The target is a DUF86 domain-containing protein from Euryarchaeota. The site of interest is a mostly helical surface toward its C-terminal end, where hydrophobic and charged side chains lie close together.

Target sequence: MIHTHPIRSEKIRFLLSEIDLSLSIIQDNLPVTDDYDEFINLGLLKDGLYKRLEYILQSIFDICAILNRDLKLGVPMNDDDIIGNLVKSGYLDPEMGELLKDMKGLRNILVHQYGKINDVLVFDVLKTQLNDISAISEHLNRIISTNHS

The starting design is a 71-residue minibinder: QKPRFASREEEEQYYMRDAFKRLRAIGMGLASAMEKAIEYARAIREAGDDVDFEADLDEMIARLEEEMRRR

In silico complex, binder last:
């Protein structure tokens, strides 16, 4: 079989499917109620929800980095360059760029701040903000779909 | 009506969640709203019993909302 797509396009599709799977796993395992005590008492399942959220966020930025290279947007020096190159080139509108900066900030909080205070806010993030992640995933998928290679 | 809390920790959690939700509702970015809410919870931990945190939070939200409209 002759390759009809770059190997990195297949890697991006894999990462998008992993984001969608991880969103589904979070939605299936998150307490239905707004009961923080139920959330904090999930034990290892809570750790799994944190890891899935972190994995989603990392996967988003891995895709953006691949797009920088595959679309020849330049060599980014950092995550802000990765987002900025996509906005400057027109692949992301400014509103999506701001959403990605939010996701970068969220990832940094998850990595660097630990303890019970984060549990309360992460519970609220998981209950209310997953639609933004879905919107990012859909936007990234559209970039791939309109850029056949 | 203001809720009664069994502990200062419970009070901190309540106002931290309330601050986060309200900051998000006025359009503050996710990471910024989380950091501001955590900062507010820390201030509650250090405050005396006489502070009206609901009123203080109302004032902060109103100020930030006005600042965001001017941009």
């Amino acid at each position: 079989m002759i390759h009809t797509h770059p190997i990195r396009s297949e890697k991006i599709r894999f990462l998008l499917s992993e984001i969608d799977l991880s969103l589904s796993i979070i939605q299936d395992n998150l307490p239905v109620t707004d009961d923080y005590d139920e959330f904090i008492n999930l034990g290892l399942l809570k750790d799994g929800l944190y890891k899935r959220l972190e994995y989603i966020l990392q996967s988003i930025f891995d895709i953006c980095a691949i797009l920088n290279r595959d679309l020849k947007l330049g060599v980014p020096m950092n995550d802000d360059d990765i987002i900025g190159n996509l906005v400057k080139s027109g692949y992301l509108d400014p509103e999506m760029g701001e959403l990605l900066k939010d996701m970068k900030g969220l990832r940094n909080i998850l990595v660097h701040q630990y303890g019970k205070i984060n549990d309360v806010l992460v519970f609220d993030v998981l209950k209310t903000q997953l639609n933004d992640i879905s919107a990012i995933s859909e936007h990234l998928n559209r970039i791939i779909s309109t850029n056949h290679s | 009506q203001k809720p009664r809390f069994a502990s200062r920790e419970e009070e901190e959690q309540y106002y931290m969640r309330d601050a986060f939700k309200r900051l998000r509702a006025i359009g503050m970015g996710l990471a910024s709203a989380m950091e501001k809410a955590i900062e507010y919870a820390r201030a509650i931990r250090e405050a005396g019993d006489d502070v009206d945190f609901e009123a203080d939070l109302d004032e902060m939200i109103a100020r930030l909302e006005e600042e965001m409209r001017r941009r």

All structures and binding outcomes here come from computation, and none has been measured. Each variant is made from the best design so far, the incumbent, and compared with it. The starting design cannot be placed reliably on the target, so its residues have no contacts to report.

The first variant combines M16I in binder helix 1 with A31M in helix 2. Predicted affinity is about the same, and neither edit is kept. I16 lies against target V120 and L121, while M31 meets target D102, G105 and I109, with a backbone hydrogen bond to D102. Plausible contacts need not add up to a gain.

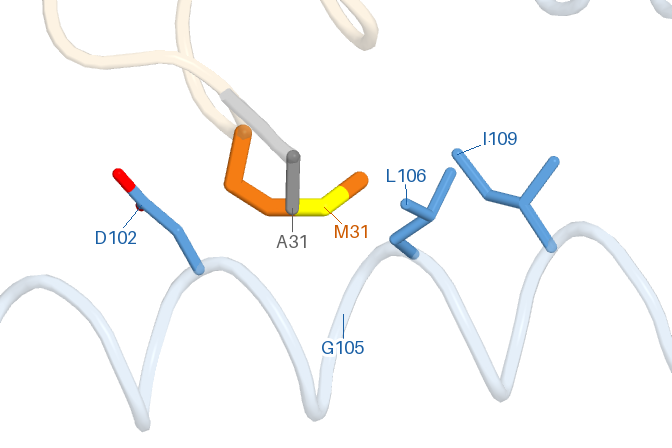
A31M beside target D102, G105 and I109, with the old side chain gray, the new one orange and target residues blue. These views use one predicted model apiece and draw its polar contacts as dashes; a bond that most other predictions lack is treated as absent in the text.

Next come G29N, in a binder loop, and L30H, at the start of helix 2. The pair is predicted to be harmless but no help, and is dropped. Both new residues touch target D102, H30 through a backbone hydrogen bond. H30 also meets target L106 and hydrogen-bonds to D124, T128 and Q129, perhaps only repaying the cost of displacing water.

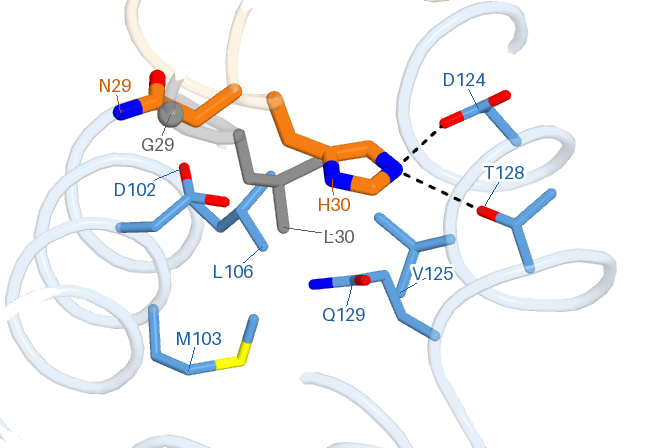
G29N and L30H with target D102, D124, T128 and Q129.

R17P and A37I alter binder helices 1 and 2. Predicted affinity hardly moves, so the incumbent stays. The binder's placement remains uncertain, leaving no contacts to interpret.

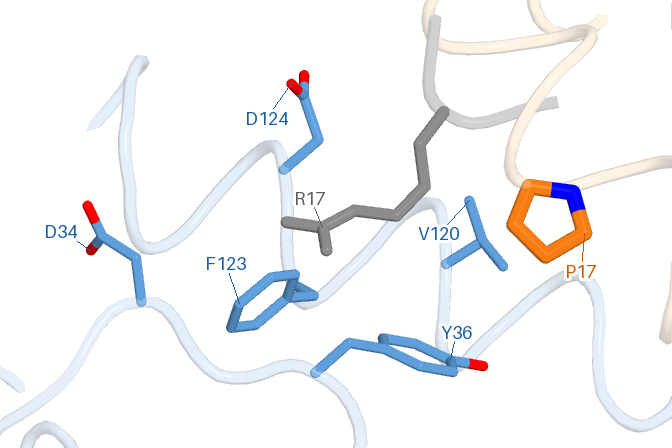
R17P with target Y36, V120 and D124.

F20W and A31L enlarge one side chain in each of those helices. The variant is predicted to bind more weakly and is discarded. Added bulk may be responsible, but with no dependable structure neither edit can be singled out.

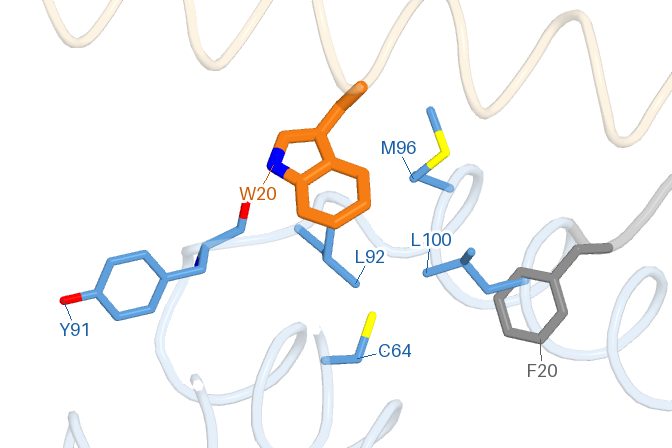
F20W with target Y91, L92 and M96, the old binder laid onto the new pose.

E35D shortens an acid in binder helix 2, and I38L shifts a nearby hydrophobic branch. They are predicted to be tolerated, without benefit, and are not kept. No clear binding mode emerges.

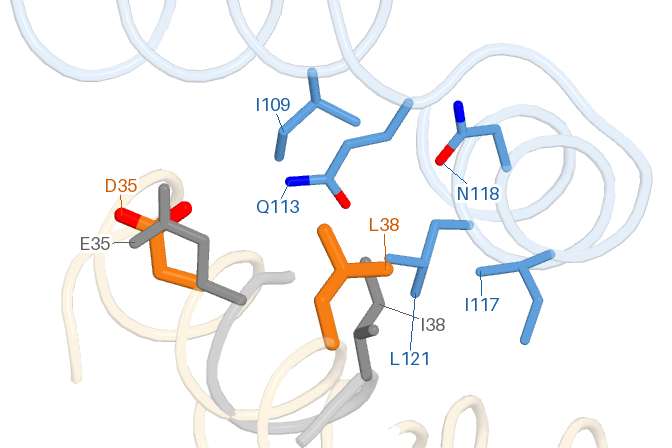
E35D and I38L with target I109, I117 and L121.

R17V trades a long, charged side chain in helix 1 for a small hydrophobic one. Predicted affinity is essentially unchanged, and the starting design remains the incumbent. V17 rests against target V120, apparently to little effect.

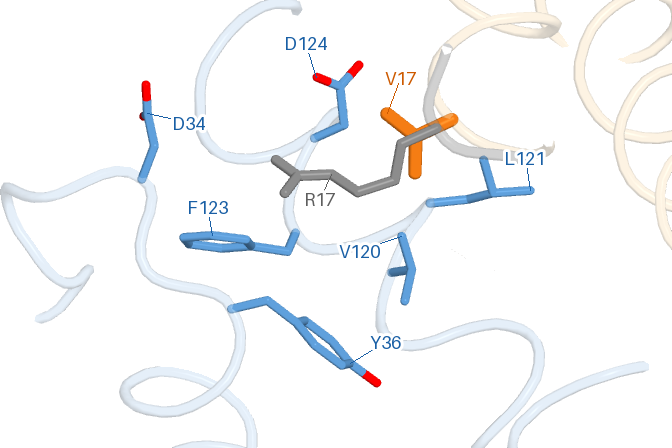
R17V with target Y36, V120 and D124.

L30P puts proline at the start of binder helix 2. It is predicted to stabilize the complex and is carried forward. The binder now has a defined position, with P30 against target Q129. Proline restricts the backbone and often suits a helix's first turn, so it may help organize this end of the interface.

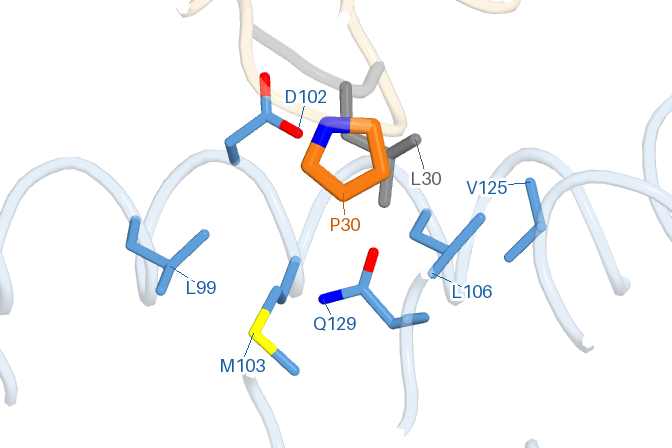
L30P with target D102, L106 and Q129.

F20W now appears alone, replacing a helix 1 ring that lies on target L121, D124 and V125. Predicted affinity is far lower, and F20 stays. The variant has no reliable placement, suggesting that the larger indole does not fit where the phenyl ring does.

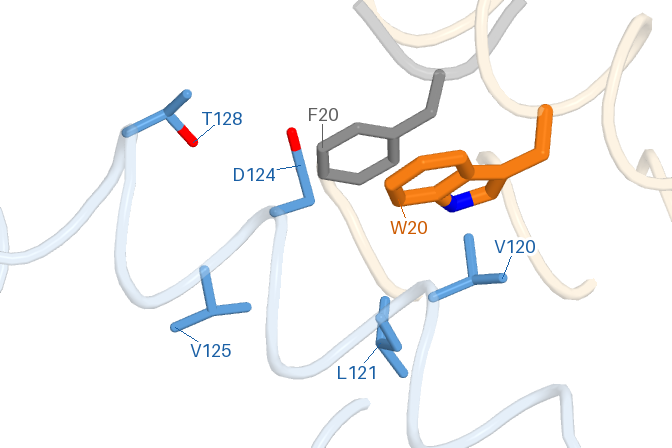
F20W with target L121, D124 and V125.

A31W replaces a helix 2 alanine that nestles against target D102, G105 and L106 and makes a backbone hydrogen bond to D102. The edit is predicted to be severely damaging and is rejected. The binding mode becomes uncertain, probably because so close an approach leaves no room for tryptophan.

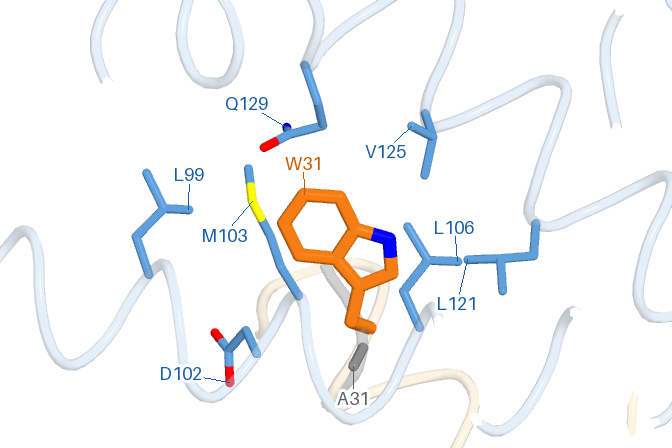
A31W with target D102, M103 and L106.

R24S removes the helix 1 arginine that forms a salt bridge with target D132. This variant is predicted to bind much more weakly, so R24 is retained. The complex is no longer well defined. Serine has neither the charge nor the reach for that bridge, which may help orient the binder.

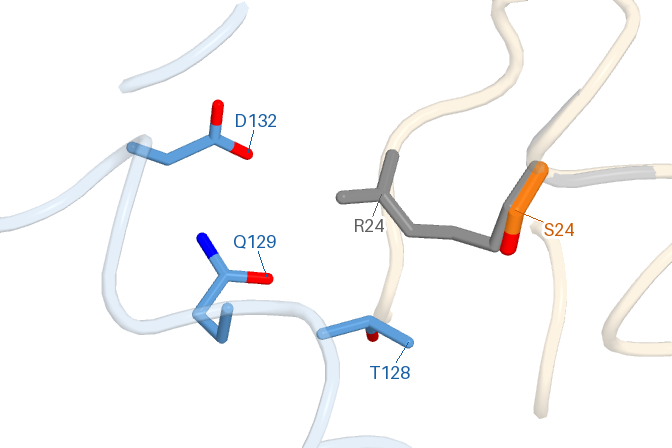
R24S with target T128, Q129 and D132, the variant laid onto the earlier design's pose.

P30L and I38L change helix 2 residues that touch target Q129 and L121, respectively. Together they are predicted to destabilize the complex, and the incumbent stands. L30 meets target D102, L106 and Q129, with a backbone hydrogen bond to D102, and L38 reaches target I117 as well as L121. However, binder A31 loses its hydrogen bond to target D102 and its contacts with D102 and L106. That loss may outweigh the additions, and either edit could cause it.

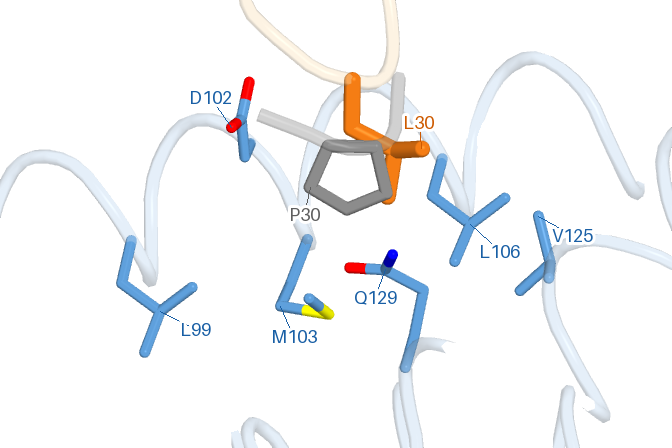
P30L with target D102, L106 and Q129.

M16E and E35D alter a helix 1 methionine lying on target I117 and L121 and a helix 2 glutamate lying on target I109. The pair is predicted to be very harmful and is dropped. No trustworthy placement survives. A charge against hydrophobic residues is a likely cost, though the shorter reach of D35 could also contribute.

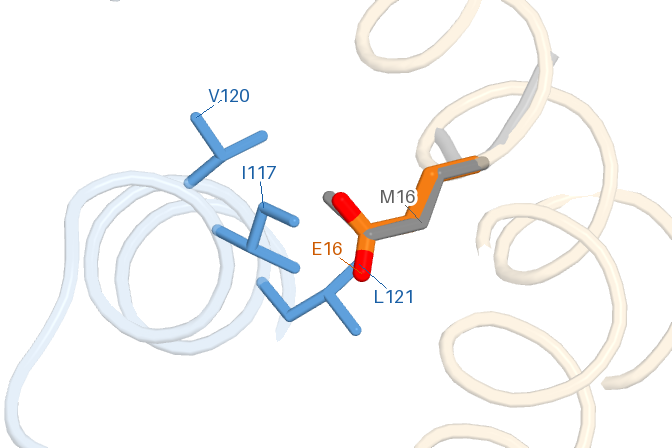
M16E with target I117, V120 and L121, the variant laid onto the earlier design's pose.

R45V changes a helix 2 residue that has no persistent contact with the target. Predicted affinity is lower, and R45 stays. Valine makes no lasting contact either, so the contacts do not explain the result. Its weaker preference for helices is one possibility.

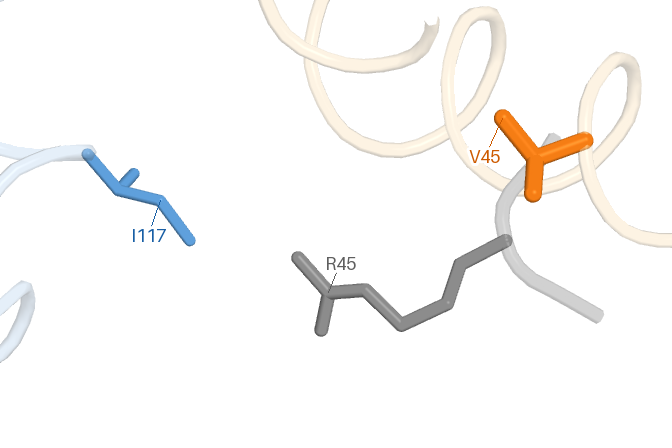
R45V with target I117.

M16A trims the methionine on target I117 and L121, while I61V shortens a helix 3 residue with no regular target partner. The variant is predicted to bind more tightly and becomes the incumbent. A16 keeps only the I117 contact, but binder E9 gains a salt bridge with target K116, and binder P30 and A41 reach target L99 and I117, respectively. A smaller residue 16 may let the helices settle closer, although its effect cannot be separated from that of I61V.

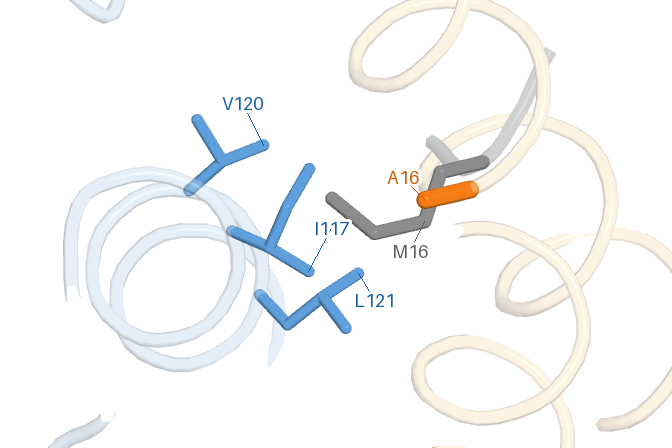
M16A with target I117, V120 and L121.

Q13V replaces a helix 1 glutamine touching target V120, and M68L changes a helix 3 residue with no consistent target contact. The pair is predicted to be advantageous, and both edits are kept. V13 sits against target K116 and I117, binder R17 now meets target Y36, and L68 stays out of contact. A compact nonpolar residue plausibly suits the target's isoleucine and the hydrocarbon stem of its lysine, but M68L may share the credit.

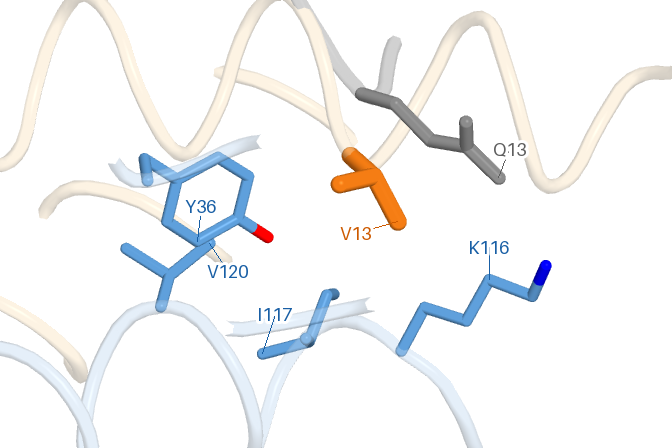
Q13V with target Y36, K116, I117 and V120, the old binder laid onto the new pose.

E9F replaces a helix 1 glutamate that, in this incumbent, hydrogen-bonds to the backbone of target K116. It is predicted to destabilize the complex and is not kept. F9 only grazes target Y114 and K116, which seems poor compensation for the lost polar interaction.

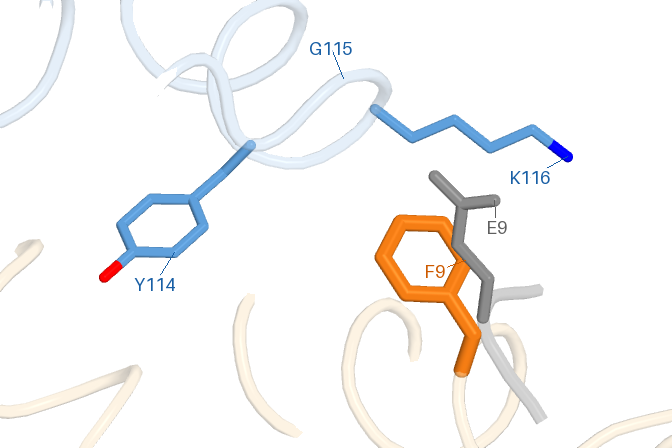
E9F with target Y114, G115 and K116.

P30L, on its own, restores leucine where the helix 2 proline touches target L106 and Q129. Predicted affinity is higher, and the edit is adopted. L30 makes a backbone hydrogen bond to target D102 and lies against V125 and Q129. Binder A16 picks up contact with target I117, while binder A31 loses target L106 but keeps its bond to D102. Leucine has a backbone NH to donate, which proline lacks. That may pay off only once other edits have settled the interface, which would fit proline's earlier advantage. The earlier P30L and I38L pair had a different background, so its loss cannot be pinned on I38L.

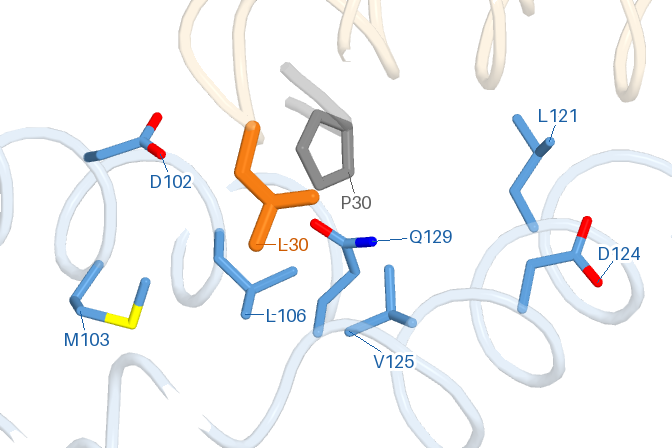
P30L with target D102, V125 and Q129.

The best design overall is predicted to bind far more tightly than the start. It carries Q13V, M16A, I61V and M68L, with position 30 back at leucine.

Final sequence: QKPRFASREEEEVYYARDAFKRLRAIGMGLASAMEKAIEYARAIREAGDDVDFEADLDEMVARLEEELRRR

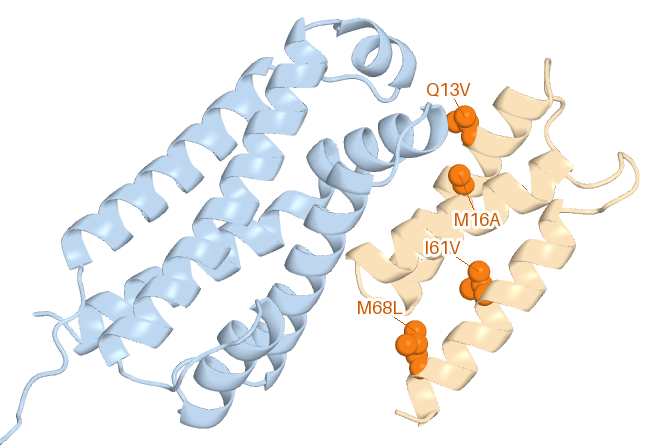
The whole final complex, with the target pale blue, the binder pale orange and side chains that differ from the start as orange spheres.

For this target, the predictions favor two binder helices covering a hydrophobic patch. On helix 1, they favor a compact nonpolar residue at 13, against target Y36, K116, I117 and V120, and a small one at 16, against target I117, though both preferences come from paired edits. Phenylalanine suits position 20, over target L121 and D124. On helix 2, L30 and a small A31 offer backbone hydrogen bonds to target D102. Binder M34, never varied, spans target L106, I109, L121 and V125, while binder E35, I38 and A41 meet target I109, L121 and I117, respectively.

Around that patch, the predictions favor complementary charges: binder R24 with target D132, and binder E9 with target K116. Binder R17 also pairs with target D124, though it sits near the like charge of target K127. They disfavor tryptophan at binder position 20 or 31, loss of the charged side chain at 9 or 24, valine at 45, and probably an acid at 16.